# Mutating a minibinder against UmuD

The target is the SOS response protein UmuD from Vogesella.

Target sequence: MKLALISRPALAGFPSPAADLPTDELDLNTLLCPDRMATFFLRARGDALIDCGIQDGDLLILNKGLTPRHGDLVVYWQDSGFVVRLLRHSGGKVWLGHRDARQRWRDLPPPSHFDAMLWGVVVGMARQLRRHKGKDDEHAA

Starting binder: GPKLEIDPEILKKQATSFISAVKKNGASKDPKVRIKLKIYLSQARQTPEIPESIIEQLESLLSE

Backbone model:
């Protein structure tokens, strides 16, 4: 059902107000990917993101067009890889927080050129619960 | 540490679209654009499925 939740044309003059839906219809593409040109996908690998509720194989859905706000999970490039951090406003400053390997919360100041390194705000996550149809990824591990 | 990666098919599509936009706008010397070119290049070099032509185009834009 890869496209079952999309292909409905948006009506002119209706910028997707949920209050006008005739029933409890949910368009995941409209909800999570309102601007395809600003939407990016990242695959989580390994167990390193379990403290954020992100498991191996999860697909993160990012929106680059959003200005990050307090409480957002953001993904940005640091050194040689993408990192996920919680953006927080505290003490009049912006912090990027995460839980380290010892399960301690760590807040760090944003790196230089953070705006240019920002890949996007995490707006959703997709996890396929019945996914082992070929099991090729498990064999490759 | 945590690893996030772009799926190979998504990387191919997004890198191709980004390369096209950079060429169309003549933006290869913009510092913010060059950071993203370097990120795409790093990801493409780590991804065996990516055609060499994409890596070559990213390198060419960064050499401008």
């Amino acid at each position: 059902m890869k496209l079952a939740l999309i292909s409905r044309p948006a009506l002119a003059g209706f910028p997707s107000p949920a209050a006008d839906l005739p029933t409890d219809e949910l368009d995941l593409n409209t909800l999570l990917c309102p601007d395809r040109m600003a939407t990016f996908f990242l695959r989580a690998r390994g167990d390193a993101l379990i403290d954020c509720g992100i498991q191996d194989g999860d697909l993160l859905i990012l929106n680059k067009g959003l200005t990050p706000r307090h409480g957002d999970l953001v993904v940005y490039w640091q050194d040689s890889g993408f990192v996920v951090r919680l953006l927080r406003h505290s003490g009049g400053k912006v912090w990027l927080g995460h839980r380290d390997a010892r399960q301690r919360w760590r807040d760090l100041p944003p790196p230089s050129h953070f705006d240019a390194m920002l890949w996007g705000v995490v707006v959703g996550m997709a996890r396929q619960l019945r996914r082992h149809k070929g099991k090729d990824d498990e064999h490759a591990a | 540490g945590p690893k996030l990666e772009i799926d190979p098919e998504i990387l191919k599509k997004q890198a191709t679209s980004f390369i096209s936009a950079v060429k169309k706008n003549g933006a290869s010397k913009d510092p913010k654009v060059r950071i993203k070119l370097k990120i795409y290049l790093s990801q493409a070099r780590q991804t065996p499925e990516i055609p060499e032509s994409i890596i070559e185009q990213l390198e060419s834009l960064l050499s401008e």

All structures and changes in binding described here come from computation, not experiment.

## Design 1

The pair p.Asp7Gln + p.Lys36Leu scores below the starting binder. Originally, binder Asp7 forms a salt bridge with target Arg43, while binder Lys36 lies against target Trp119 and hydrogen-bonds to the backbone of Ala116 and Leu118. Glutamine lacks the charge and leucine the side-chain donor, which may matter, but the variant cannot be placed reliably on the target.

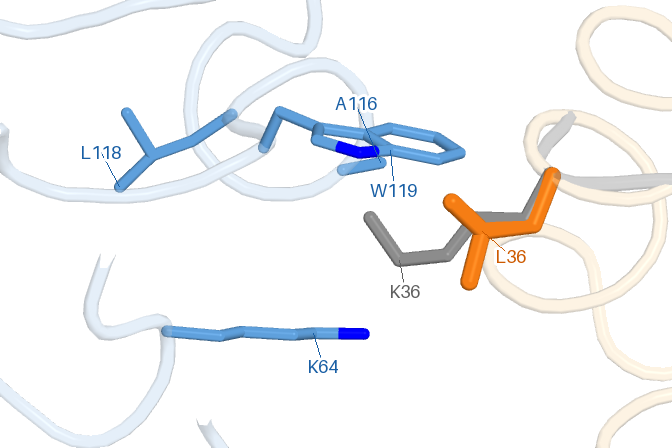
Mutation p.Lys36Leu overlaid on the earlier pose, with the old side chain gray, the new one orange, and target Lys64, Ala116, Leu118 and Trp119 blue. These views use one predicted model apiece and draw its polar contacts as dashes; the text follows the consensus of the predictions, so the two can differ.

## Design 2

Together, p.Leu4Trp + p.Ile6Phe + p.Ser17Phe + p.Lys36Val are predicted to impair binding. In the starting binder's N-terminal loop, Leu4 nestles among hydrophobic target residues, including Leu42, Leu60 and Phe82, with binder Ile6 alongside. Aromatic rings might crowd this patch, though an uncertain pose and simultaneous mutations leave the cause open.

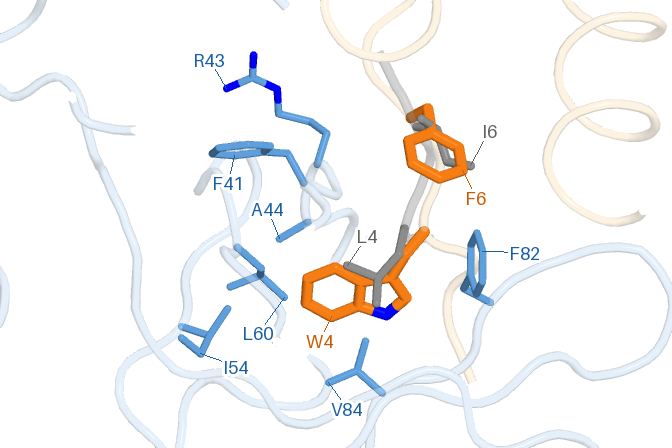
Mutations p.Leu4Trp + p.Ile6Phe near target Phe41, Ala44, Leu60 and Phe82.

## Design 3

The single mutation p.Ile6Met is predicted to improve binding and gives a new running best. Isoleucine touches target Leu42 and Phe82, whereas methionine keeps only Phe82. Elsewhere, binder Gln14 gains a hydrogen bond to the target Phe41 backbone, and binder Ile39 and Gln43 leave target Phe82. An unbranched side chain may let the loop settle differently, but the contacts do not clearly explain the gain.

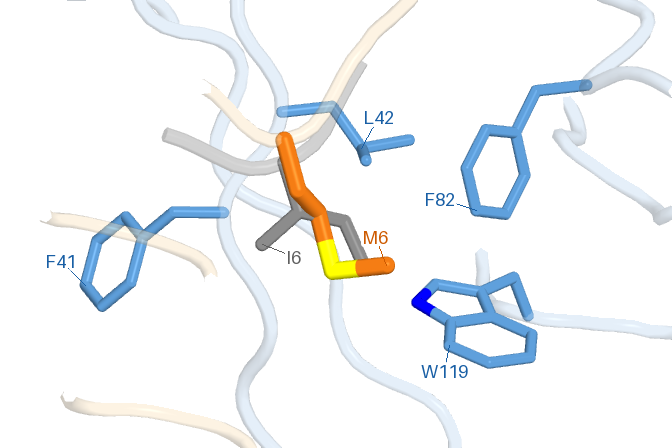
Mutation p.Ile6Met beside target Phe41, Leu42, Phe82 and Trp119.

## Design 4

With p.Glu5Asn + p.Ala21Arg + p.Lys32Leu + p.Lys36Gly, the design is far inferior by the score. The mutations remove the charges that pair binder Glu5 with target Arg45 and binder Lys32 with target Asp115. Glycine also offers target Trp119 no side chain and could loosen the binder's second helix. No dependable pose emerges to distinguish these possibilities.

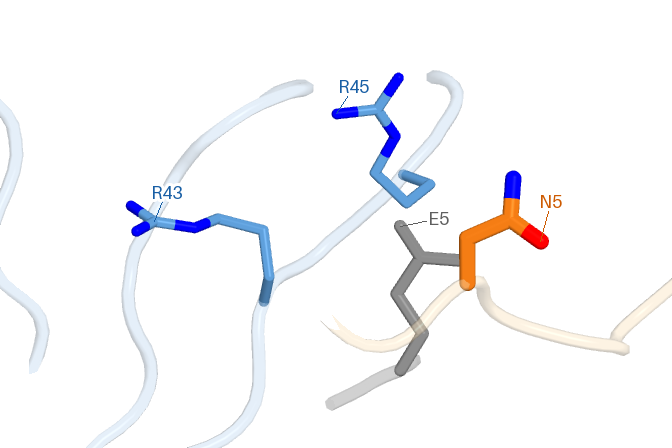
Mutation p.Glu5Asn overlaid on the earlier pose, with target Arg43 and Arg45.

## Design 5

The combination p.Lys3Ala + p.Ile10Asp + p.Asp30His + p.Lys36Arg scores above the running best and replaces it. The binder shifts, bringing its Phe18 and Asn25 onto target Leu31 and losing the salt bridge from its Asp7 to target Arg43. Binder Arg36 keeps lysine's contact with target Trp119 and hydrogen-bonds to the target backbone at Leu32, Ala116 and Leu118, a role suited to its broad guanidinium group.

Binder Ala3 preserves the main-chain bond to target Arg45, binder Asp10 largely gives up isoleucine's contact with target Phe41, and binder His30 only grazes target Leu28. The arginine is a plausible contributor, but its effect is not isolated.

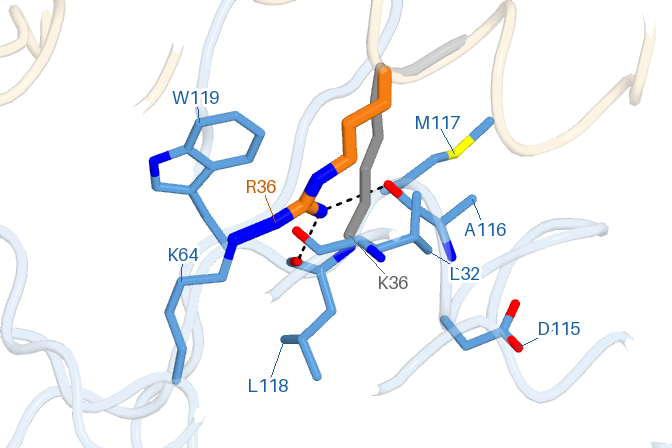
Mutation p.Lys36Arg, with the old binder overlaid on the new pose, near target Leu32, Ala116, Leu118 and Trp119.

## Design 6

The set p.Leu4Gly + p.His30Asn + p.Ile35Val + p.Arg36Lys is predicted to diminish binding sharply. Glycine deletes the side chain that binder Leu4 sets among target Leu42, Leu49 and Leu60, and valine shortens binder Ile35, which rests on target His113, Ala116 and Met117. Lost hydrophobic packing is a reasonable guess, although the new arrangement is unresolved.

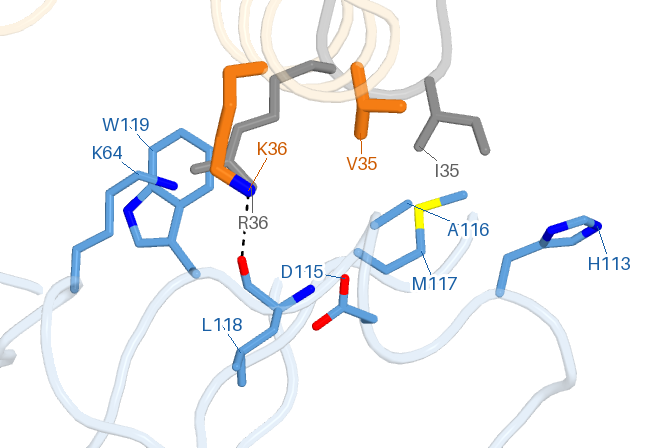
Mutations p.Ile35Val + p.Arg36Lys near target His113, Ala116, Met117 and Trp119.

## Design 7

Introducing p.Gln14Met + p.Tyr40Glu yields a design that scores far below the running best. Binder Tyr40 leans on target Trp119, which glutamate hardly reaches. Binder Met14 now meets that tryptophan, while binder Met6 loses it. Exchanging an aromatic ring for a charge beside the indole is probably costly, though either mutation could be responsible.

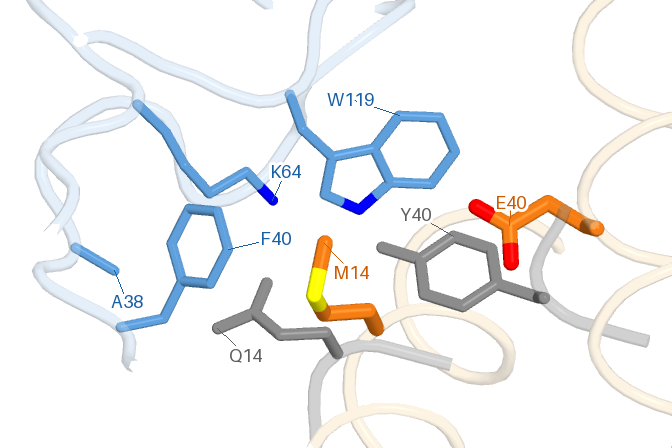
Mutations p.Gln14Met + p.Tyr40Glu with target Ala38, Phe40, Lys64 and Trp119.

## Design 8

On its own, p.Ile35His is inferior by the score. Histidine touches the same target residues as isoleucine, namely His113, Ala116 and Met117, but neighbouring binder Arg36 loses its hydrogen bond to the target Ala116 backbone. A flat, polar ring seems to fit here less well than an aliphatic side chain.

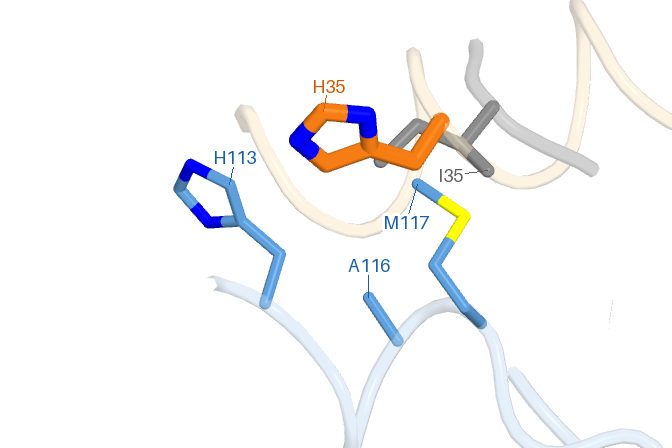
Mutation p.Ile35His against target His113, Ala116 and Met117.

## Design 9

The pair p.Ala3Asp + p.Ile39Val is predicted to diminish binding. Both positions keep their partners: binder Asp3 bonds through its backbone to target Arg45, and binder Val39 contacts target Trp77, Phe82 and Trp119. However, binder Lys32 loses packing against target His113 and Asp115, and binder Arg36 its bond to target Ala116, suggesting a less snug second helix.

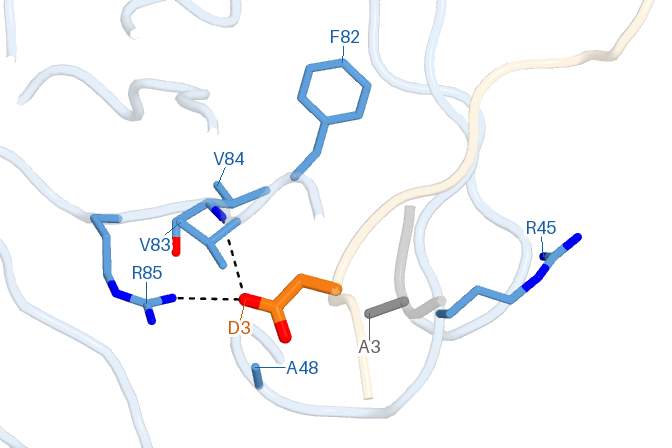
Mutation p.Ala3Asp near target Arg45, Ala48 and Phe82.

## Design 10

A design carrying p.Leu4Phe + p.Asn25Tyr + p.Val33Ser + p.Arg36Trp scores far below the running best. Phenylalanine may be too bulky for the site occupied by binder Leu4, and tryptophan is unlikely to reproduce the bonds from binder Arg36 to the target backbone. The modelled placement is too uncertain to confirm either idea.

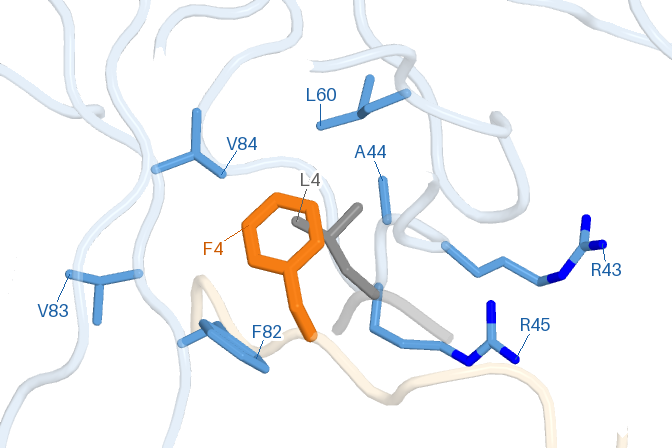
Mutation p.Leu4Phe among target Ala44, Leu60, Phe82 and Val84.

## Design 11

Combining p.Glu5Phe + p.Gln43Phe is predicted to impair binding severely. Binder Phe5 retains the main-chain bond to target Arg43 but cannot form glutamate's salt bridge with Arg45. Binder Phe43 keeps target Phe82 and loses Trp77, and the binder's first helix loses its packing on target Leu31. The rigid rings may unsettle the overall fit, but their effects cannot be separated.

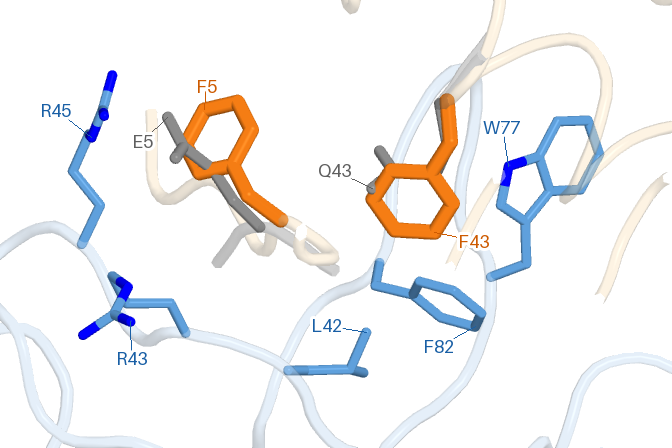
Mutations p.Glu5Phe + p.Gln43Phe with target Arg43, Arg45, Trp77 and Phe82.

## Design 12

Mutation p.His30Met scores about level with the running best and is not kept. This binder loop residue merely brushes the target, at Leu28 before and Leu26 afterward, so its identity probably matters little.

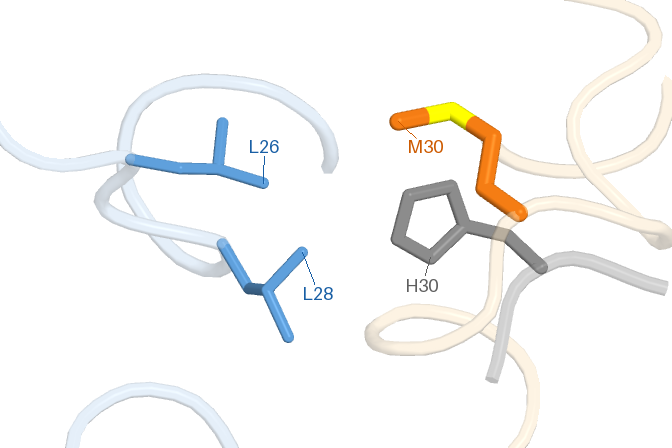
Mutation p.His30Met near target Leu26 and Leu28.

## Design 13

With p.Leu4Glu + p.Ile35Tyr, the binder is markedly inferior by the score. In the existing pose, glutamate would bury a charge among target Leu42, Leu49, Leu60 and Phe82, and tyrosine would press a large ring against target Ala116 and Met117. Both look unfavorable, but the variant has no trustworthy pose of its own.

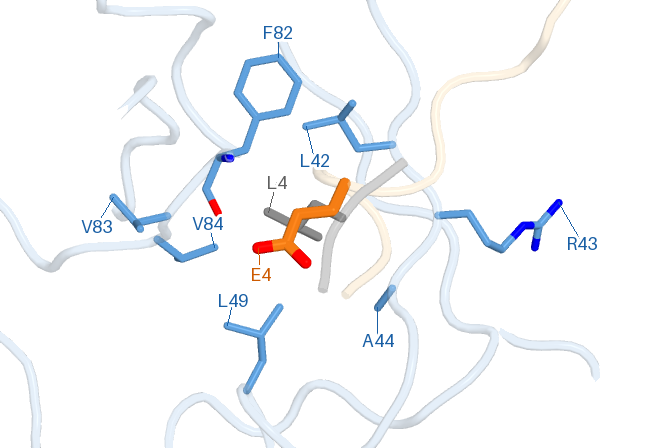
Mutation p.Leu4Glu overlaid on the earlier pose, among target Leu42, Ala44, Leu49 and Phe82.

## Design 14

The set p.Met6Val + p.Phe18Leu + p.Ile35Leu + p.Arg36Trp is predicted to diminish binding greatly. It reshapes the binder's hydrophobic contacts with target Leu42, Leu31 and Met117 while removing the arginine that bonds to the target backbone. The complex is poorly defined, as in design 10, which shares the tryptophan, but neither design tests that mutation alone.

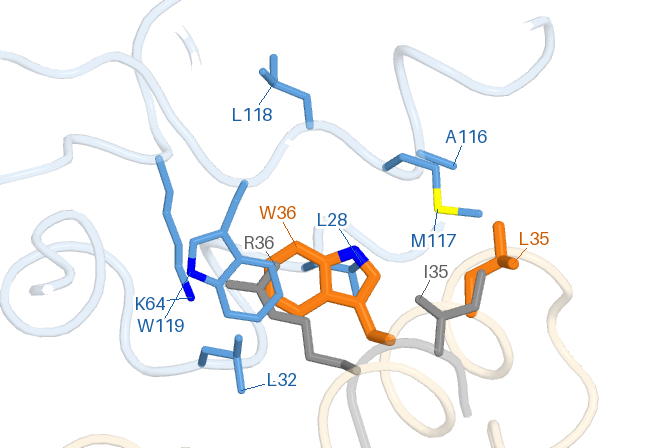
Mutations p.Ile35Leu + p.Arg36Trp near target Leu32, Ala116, Met117 and Trp119.

## Design 15

The reversion p.Met6Ile is predicted to leave binding essentially unchanged, so methionine stays. Either side chain reaches target Leu42, Phe82 and Trp119. Methionine's advantage in design 3 therefore appears to depend on context, perhaps fading with the shift in pose at design 5.

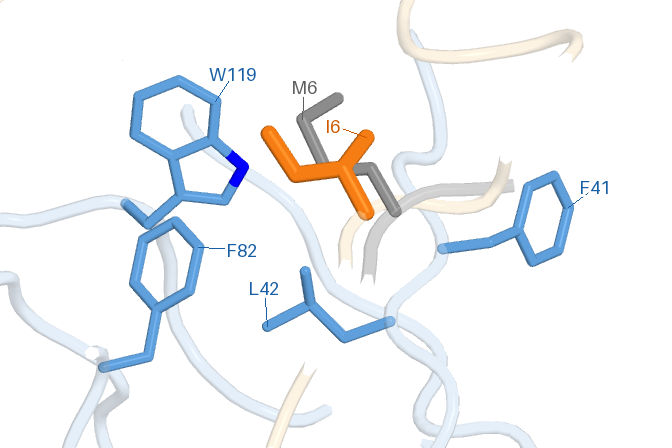
Mutation p.Met6Ile beside target Phe41, Leu42, Phe82 and Trp119.

## Design 16

The pair p.Leu4Tyr + p.Met6Asn scores far below the running best. Binder Leu4 and Met6 jointly cover target Leu42 and Phe82. A bulky phenol and a short polar amide are likely poor substitutes on this nonpolar surface, although their actual contacts cannot be assigned.

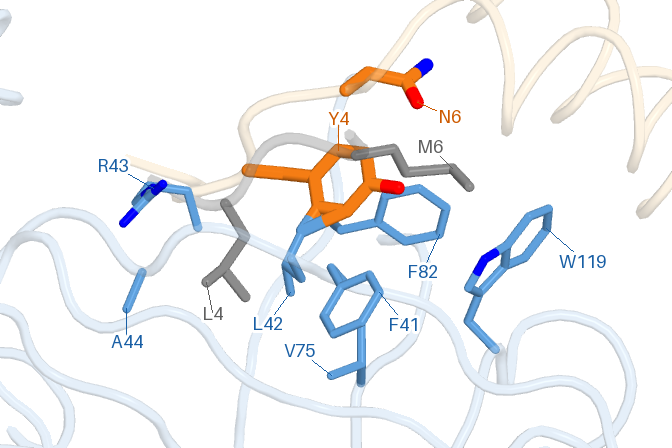
Mutations p.Leu4Tyr + p.Met6Asn with target Leu42, Val75, Phe82 and Trp119.

## Design 17

Alone, p.Glu5Asn is comparable by the score and is not carried forward. Asparagine gives up the packing and salt bridge with target Arg45 but retains the main-chain bond to target Arg43. The salt bridge thus seems dispensable, and its loss alone is unlikely to explain design 11.

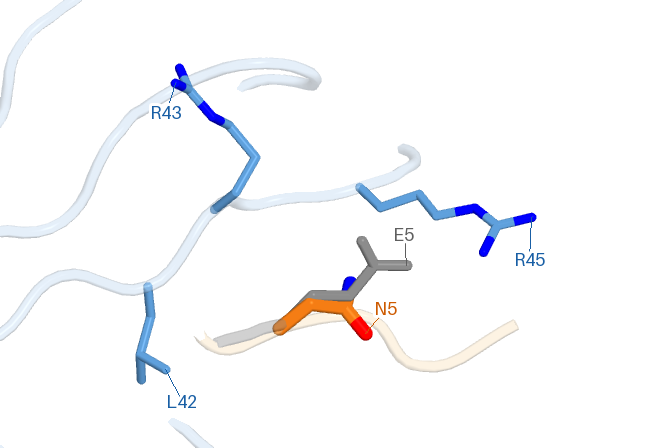
Mutation p.Glu5Asn alongside target Leu42, Arg43 and Arg45.

## Design 18

Together, p.Gln43Met + p.Gln46Arg are predicted to boost binding substantially, and this design becomes the running best. Binder Met43 keeps glutamine's contacts with target Trp77 and Phe82 and adds Trp119, plausibly because a flexible, nonpolar thioether fits well among aromatic rings. Binder Arg46 hydrogen-bonds to the target Ser80 backbone, where glutamine had no stable partner. Binder Asp7 also regains its salt bridge with target Arg43. The gain cannot be apportioned between the mutations.

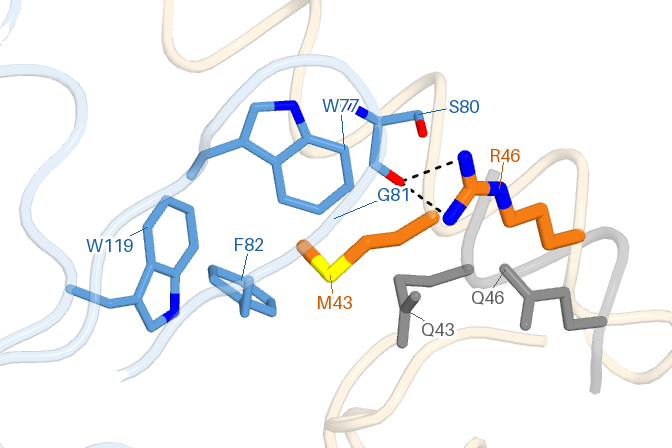
Mutations p.Gln43Met + p.Gln46Arg with target Trp77, Ser80, Phe82 and Trp119.

## Design 19

Adding p.Ala21Gly + p.Ile39Leu makes the design far inferior by the score. Leucine touches target Trp77 and Trp119 just as isoleucine does, but binder Ser42 leaves target Trp77 and binder Asp7 loses its salt bridge. Binder Gly21 scarcely meets the target and might destabilize the first helix. The contacts alone do not account for so large a drop.

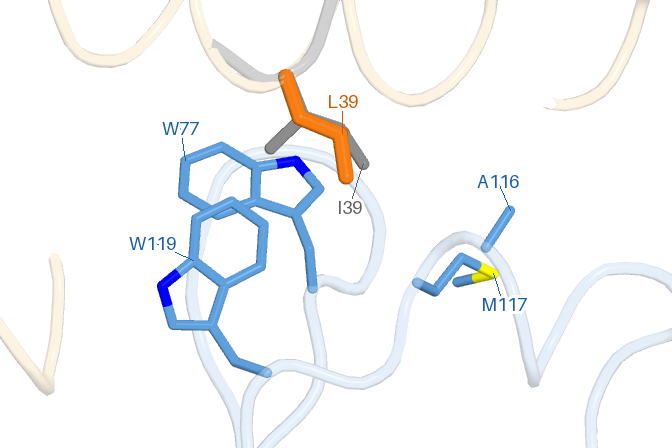
Mutation p.Ile39Leu, with the old binder overlaid on the new pose, near target Trp77, Met117 and Trp119.

## The best design and what the target favors

Design 18 is the best overall and scores far above the start. It carries p.Lys3Ala + p.Ile6Met + p.Ile10Asp + p.Asp30His + p.Lys36Arg + p.Gln43Met + p.Gln46Arg.

Final binder: GPALEMDPEDLKKQATSFISAVKKNGASKHPKVRIRLKIYLSMARRTPEIPESIIEQLESLLSE

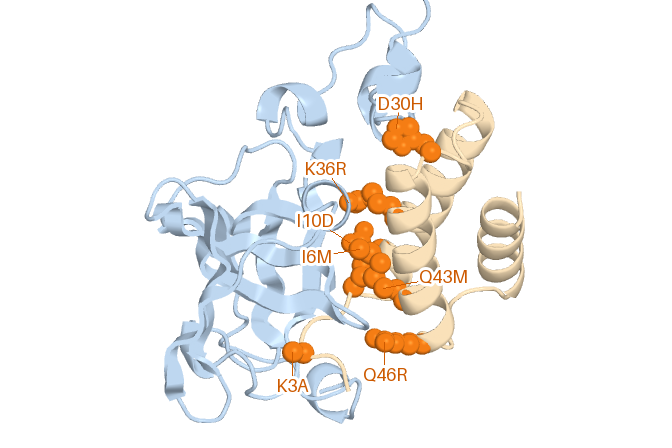
The final complex, with the target pale blue, the binder pale orange and side chains that differ from the start as orange spheres.

The predictions favor a binder loop that pairs its backbone, at positions 3 and 5, with target Arg45 and Arg43. Binder position 4 is best left as leucine, seated among target Leu42, Leu49, Leu60 and Phe82. Every design with an aromatic residue, glycine or glutamate there fares worse, though always alongside other mutations. Binder position 6 accepts methionine or isoleucine, and position 5 need not be charged.

On the binder's second helix, the predictions favor Ile35 against target His113 and Ala116, and a hydrophobic face of Ile39, Tyr40 and Met43 against the target's aromatic cluster of Trp77, Phe82 and Trp119. Binder Arg36 and Arg46 flank that face and donate hydrogen bonds to the target backbone. Histidine at binder position 35 is disfavored on its own. Combined mutations argue, less directly, against replacing binder Arg36 or Ile39, placing a negative charge at position 40, or introducing glycine into the helices.